# Side-chain swaps in a nanobody against RNA polymerase subunit sigma-24

Target, RNA polymerase subunit sigma-24 from Thermotogae: MNDSIWEIVFRVVEGRMLAPKQVHKLWAARERIEQHTESMIFSTSSIIYLQKDRIEPNEKITKDASAVRVLEIMDQAMESLTDEDRRAWGWRYSEGMTLEEVGQMITDAPRGCRDAVTFWRMKAKRKLDHVALVLARKMWRGA

Starting nanobody, numbered sequentially along the chain: DVQLQASGGGSVQAGGSLRLSCVASQNSLIIEFGGWYRQVPGSQRERVALIYRDRTVYAGSVEGRFTISRDNAKNSIYLQMNNLKPEDSAVYYCRADLGREYWGQGTQVTVSS

The two are predicted to dock like this:
Amino acid sequence: MNDSIWEIVFRVVEGRMLAPKQVHKLWAARERIEQHTESMIFSTSSIIYLQKDRIEPNEKITKDASAVRVLEIMDQAMESLTDEDRRAWGWRYSEGMTLEEVGQMITDAPRGCRDAVTFWRMKAKRKLDHVALVLARKMWRGA
Amino acid sequence: DVQLQASGGGSVQAGGSLRLSCVASQNSLIIEFGGWYRQVPGSQRERVALIYRDRTVYAGSVEGRFTISRDNAKNSIYLQMNNLKPEDSAVYYCRADLGREYWGQGTQVTVSS
């Protein structure tokens, strides 16, 4: 995992404001973060031992705890979205749908529209940018 | 617990038609989002058609030939498959989001030349 993604993870844990691009980067890395936390479940006893006296913190343990916290904050933020906002976000970043496809799912093109593809891409982009802003604010406060 | 029952698969000659059905076991839930996926052994599961309320999206390879529909009175999602081709042969899985994601067990479609 590159250094920029872990900087974003630490910003969330510290309650610092995210830009929408950072929310997108974090979400794109979500699968790696989830796999990392699943690996942590198998080593929970290692975390307990490292928290005892005479055990110094190390970078791996700090990153593991931050990853778990980030997933919790992301889940809480997602639960606060409307159903359509949550679905649109999942279609784009979990399902891999194009902006056009997302737009087709959330709205009809105007009657007589000469360039429905551009219209749908615009509508999808506007919704997803709005959702990213909402997620950034909630993840910043941990709400 | 909710279960999805997929049916309607079978063998058909190229150019033929089949209609797949996917029925949710609990009729008190409204299916707002659902879809059909297909998988050939050894390949990743491929999105075929999705429906959200009354809006639909299709894979390019099936657009114009397949139609997804929903009947909430019957808690069902359908896939009408027309002008079938050998490359449509796969196991077809239905999906519905009823508060959480559910998948059907799959139904085999085999299209002969």

All structures and outcomes here are predictions from a model, with nothing measured in an assay.

## I51T/R55P

The first candidate made two swaps in the binder's CDR2. I51 only grazed target M105, whereas R55 lay against M105, I106 and T107, hydrogen-bonded to the I106 backbone and formed a salt bridge with D108.

It ranked far worse than the starting design, which remained the reference. The model could not place it reliably on the target. Proline lacks arginine's reach and charge, a likely cause, although I51T may have contributed.

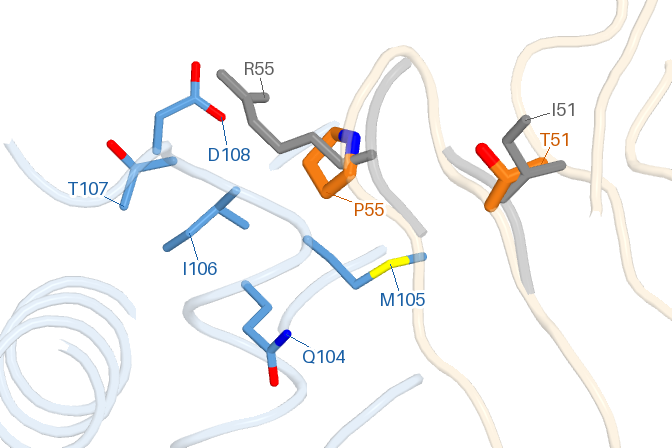
I51T/R55P overlaid on the reference pose near target M105, I106, T107 and D108, with old side chains gray, new ones orange and target residues blue. Throughout, dashed lines are the polar contacts of just the one model drawn; some don't hold up in repeat predictions, and the text doesn't count them.

## F33W/D54G

In CDR1, binder F33 rested against target W91 and M105. D54, in CDR2, had no lasting contact.

This pair ranked better and became the reference. W33 touched target R87, W91 and E95, while G54 stayed out of contact. Target R87 gained a salt bridge with binder E32 and a hydrogen bond with Y52, and E32 no longer sat near the like charge of target D83. Salt bridges from binder R47 to E95 and from D97 to R87 were lost. The larger ring plausibly covered this helical patch better, though this candidate alone could not separate the swaps.

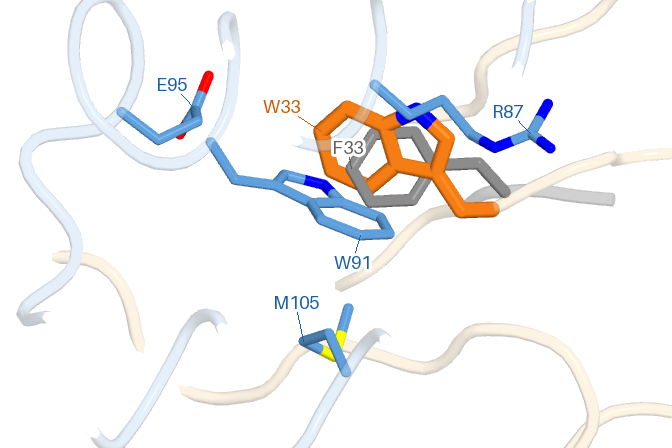
F33W beside target R87, W91, E95 and M105.

## E32D/L50M/Y52F

Binder E32 paired with target R87, and L50 leaned on M97 and M105. Y52 lay against R87, W91 and M105 and hydrogen-bonded to R87.

The candidate ranked better, so all three swaps were carried forward. D32 kept the salt bridge and also nestled against R87, while M50 and F52 retained their predecessors' packing partners. The tyrosine's hydrogen bond was evidently dispensable here. A snugger fit may explain the gain, but no single swap could be credited.

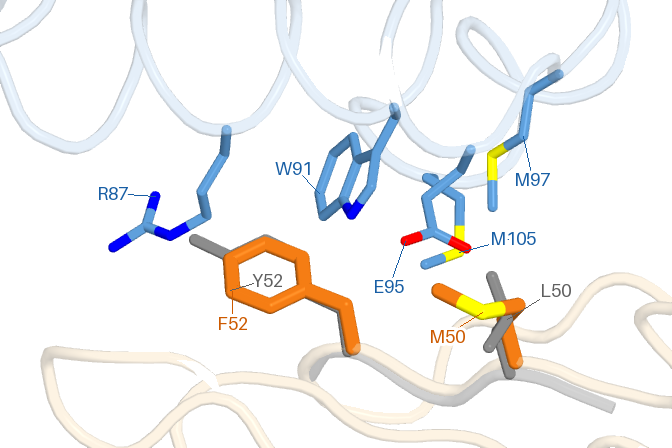
L50M and Y52F among target R87, W91, E95, M97 and M105.

## V57A/Y58F

In CDR2, binder V57 sat against target E101, Q104 and M105, and Y58 just brushed that same glutamate.

The result ranked far worse, with no dependable pose. Alanine may have left too little side chain to meet the target helix, though losing the Y58 hydroxyl could also have mattered.

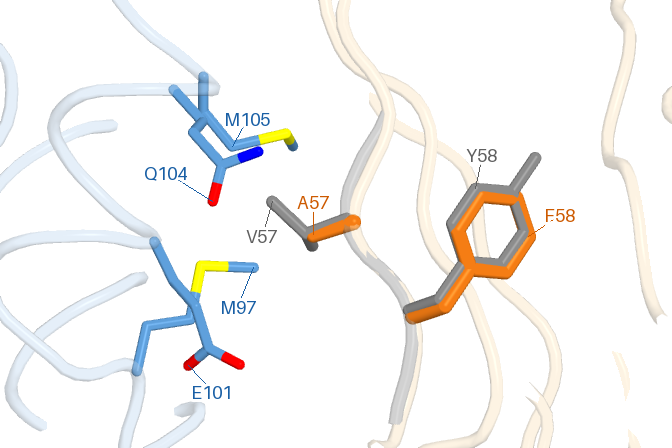
V57A/Y58F overlaid on the reference pose near target M97, E101, Q104 and M105.

## V57L/R95G

Here binder V57, the contact with target E101, Q104 and M105, was enlarged. The other swap removed the side chain of CDR3's R95, which formed a salt bridge with target E95.

Again the candidate ranked far worse and could not be positioned with confidence. Glycine cannot supply the positive charge that E95 paired with, and leucine may have fitted poorly where valine had sat. Either could have been responsible.

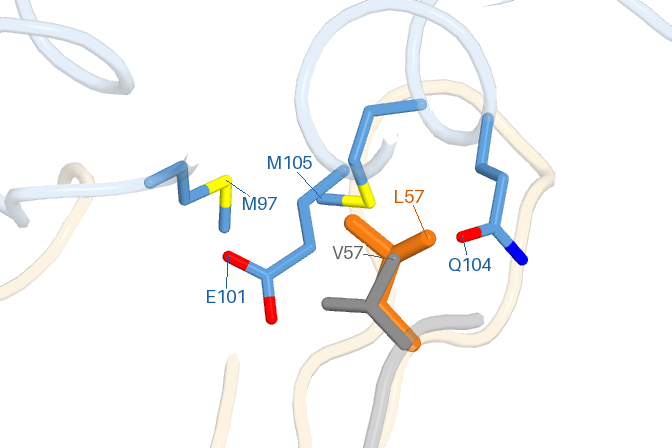
V57L overlaid on the reference pose near target M97, E101, Q104 and M105.

## G34A

Binder G34, next to W33 in CDR1, made no consistent contact with the target.

Adding one methyl group made the design rank far worse and left its placement uncertain. The contacts did not explain this. Glycine may have allowed a backbone shape or tight internal packing that held W33 in position.

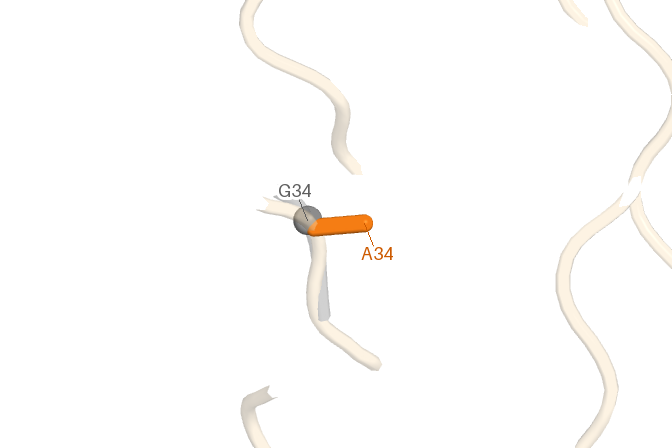
G34A overlaid on the reference pose, with no target residue close enough to draw.

## W33L/V57H

Binder W33 spanned target R87, W91 and E95, while V57 met target E101, Q104 and M105.

With both replaced, the candidate ranked far worse and yielded no trustworthy complex. Leucine lacks tryptophan's broad, flat face, and histidine is bulkier and more polar than valine, so both patches may have suffered.

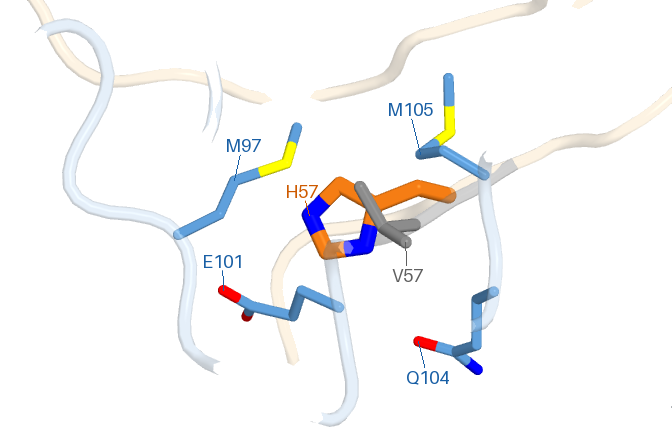
V57H beside target M97, E101, Q104 and M105.

## R53K/Y58I/R95N

Binder R53, in CDR2, sat near the like charge of target R87. Y58 lightly touched target E101, and R95 paired with target E95.

This combination ranked far worse, and the model found no convincing pose. Lysine preserved the charge at 53, but asparagine removed it at 95. The missing salt bridge was a reasonable suspect, without clearing the other two swaps.

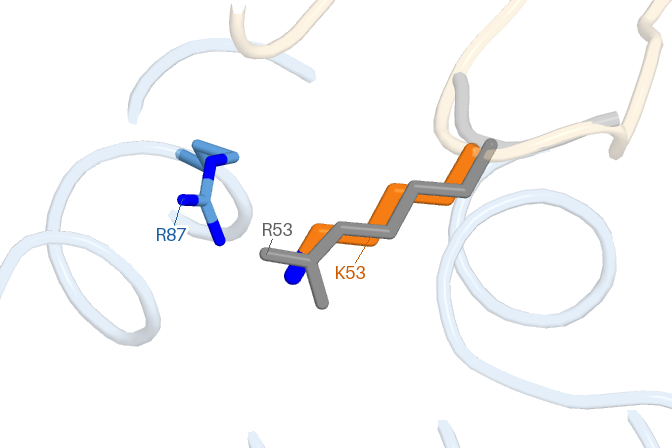
R53K overlaid on the reference pose near target R87.

## F52M

The ring of binder F52 lay against target R87, W91 and M105.

Methionine in its place ranked far worse, with no reliable placement. Since this swap came alone, it suggested that hydrophobicity was not enough. A flexible chain probably could not replace a rigid ring against the target's arginine and tryptophan.

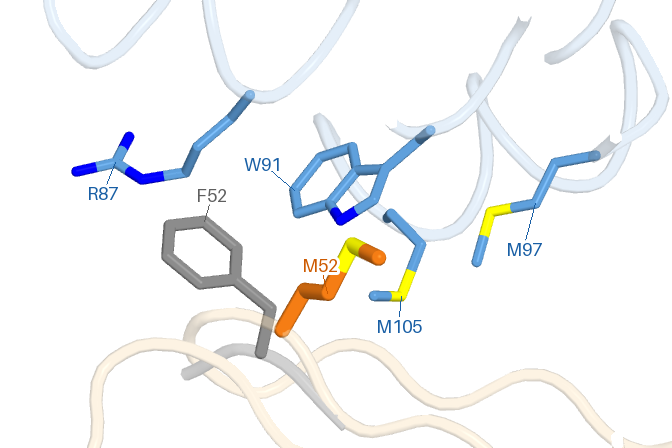
F52M overlaid on the reference pose near target R87, W91, M97 and M105.

## R95K

This candidate changed only binder R95, the salt-bridge partner of target E95.

It ranked better and took over as the reference. K95 kept the salt bridge, and binder M50 now reached E95 too. Lysine's smaller charged tip may have allowed closer packing while supplying the charge that glycine and asparagine lacked.

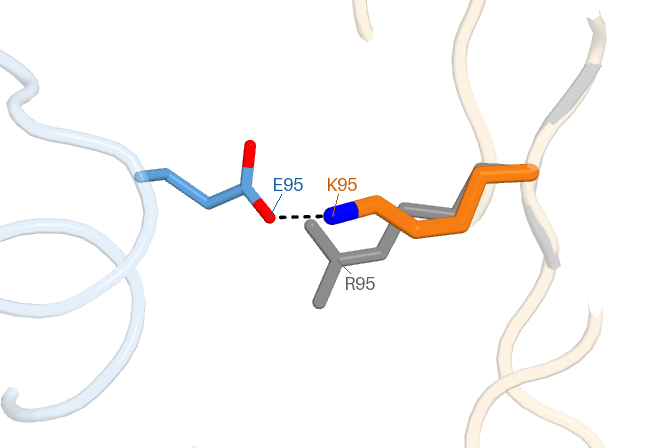
R95K beside target E95.

## L29G/R100G

Neither binder L29, in CDR1, nor R100, in CDR3, touched the target consistently.

The candidate ranked about level with the reference, and the swaps were not kept. The glycines made no steady contacts either, suggesting that these side chains mattered little to predicted binding.

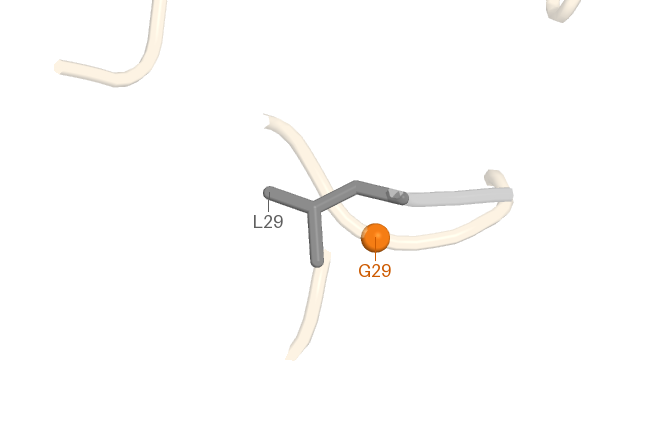
L29G, with no target residue close enough to draw.

## F52W/T56N

Binder F52 was seated against target R87, W91 and M105, while T56, also in CDR2, skimmed Q104 and M105.

The pair ranked worse. Both new residues kept the same partners, but binder M50 lost contact with M105, and R53 was no longer near R87. The larger ring may have displaced its neighbors, a cost that outweighed any relief from charge repulsion, although T56N was not tested separately.

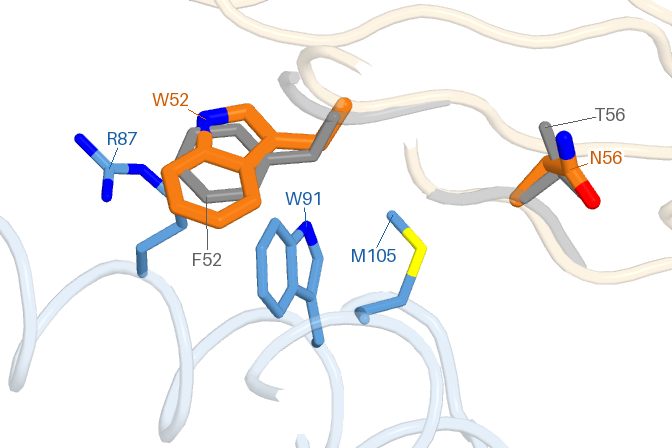
F52W/T56N near target R87, W91 and M105.

## W33F

This swap returned binder W33, which touched target R87, W91 and E95, to the original phenylalanine.

The reversal ranked far worse. F33 touched W91 and M105 but no longer R87 or E95, and binder M50 lost its contact with M105. This isolated the value of tryptophan in the reference, probably its ability to reach both charged residues around W91.

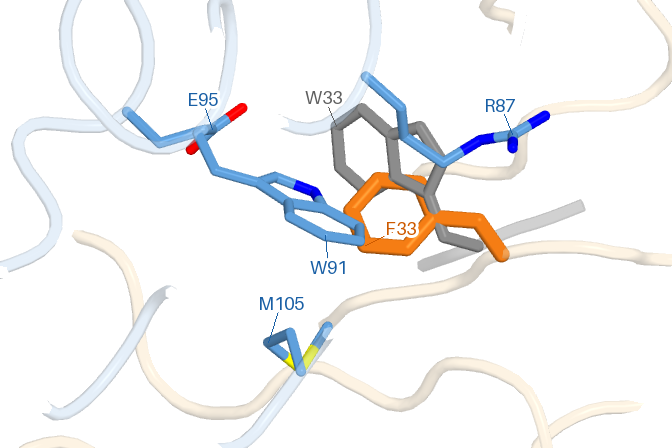
W33F beside target R87, W91, E95 and M105.

## D32G/I51L/E101L

Binder D32 formed a salt bridge with target R87, and I51 grazed M105. The binder's own E101, in CDR3, lay near the like charge of target E95.

Together the swaps ranked worse. G32 lost touch with the target, L51 still grazed M105, and L101 brushed E95. Binder R47 gained a hydrogen bond to the target's G96 backbone, while M50 lost contact with E95. Losing the R87 salt bridge probably cost more than removing the repulsion returned.

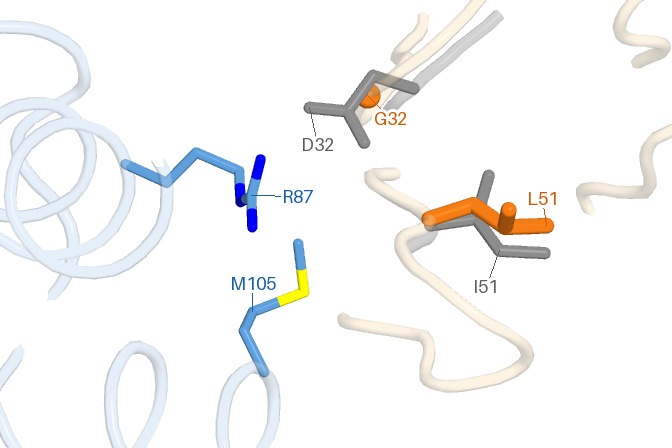
D32G and I51L near target R87 and M105.

## F52E

An acid replaced binder F52, the ring against target R87, W91 and M105.

The candidate ranked far worse. E52 formed a salt bridge with R87 and still touched W91, but the M105 contact disappeared, as did that between binder M50 and target E95. A new charge pair apparently could not make up for aromatic packing.

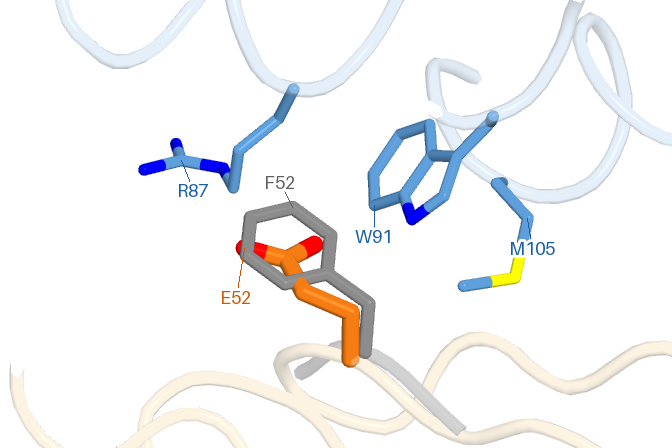
F52E beside target R87, W91 and M105.

## R55W

Binder R55 ran along target Q104 through T107, hydrogen-bonding to the I106 backbone and pairing with D108.

Tryptophan here ranked far worse and left the pose unresolved. It offered bulk without arginine's charge or flexible reach, which suggested that this site depended on polar interactions as well as packing.

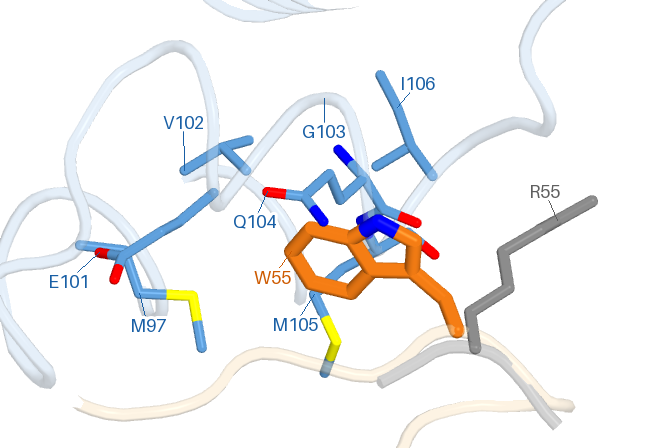
R55W overlaid on the reference pose near target M97 and E101 through I106.

## The resulting design

The best design overall carried E32D/F33W/L50M/Y52F/D54G/R95K. It ranked far better than the start, and its interface was predicted with confidence.

Final sequence: DVQLQASGGGSVQAGGSLRLSCVASQNSLIIDWGGWYRQVPGSQRERVAMIFRGRTVYAGSVEGRFTISRDNAKNSIYLQMNNLKPEDSAVYYCKADLGREYWGQGTQVTVSS

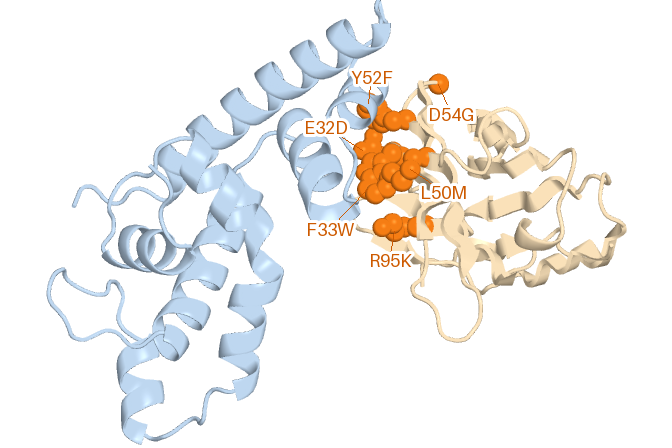
The final complex, with the target pale blue, the binder pale orange and side chains that differ from the start as orange spheres.

## What this target wants from a binder

The predictions favored aromatic rings against the target's R87, W91 and M105 patch: tryptophan at binder position 33 and phenylalanine at 52, with M50 alongside on target M97, M105 and E95. Around that core they favored complementary charges, with D32 facing target R87, K95 facing E95 and R55 reaching D108 and the I106 backbone. The binder framework contributed too, with Y37 and R47 hydrogen-bonding to target E95 and R47 pairing with target E101.

The predictions argued against a smaller ring at binder position 33, a nonaromatic residue at 52, and adding even a methyl at G34. They also disfavored removing the charge at 55 and, less directly, at 32 or 95. Keeping V57 looked prudent, although it was only ever changed alongside other residues. The side chains at 29 and 100 appeared dispensable.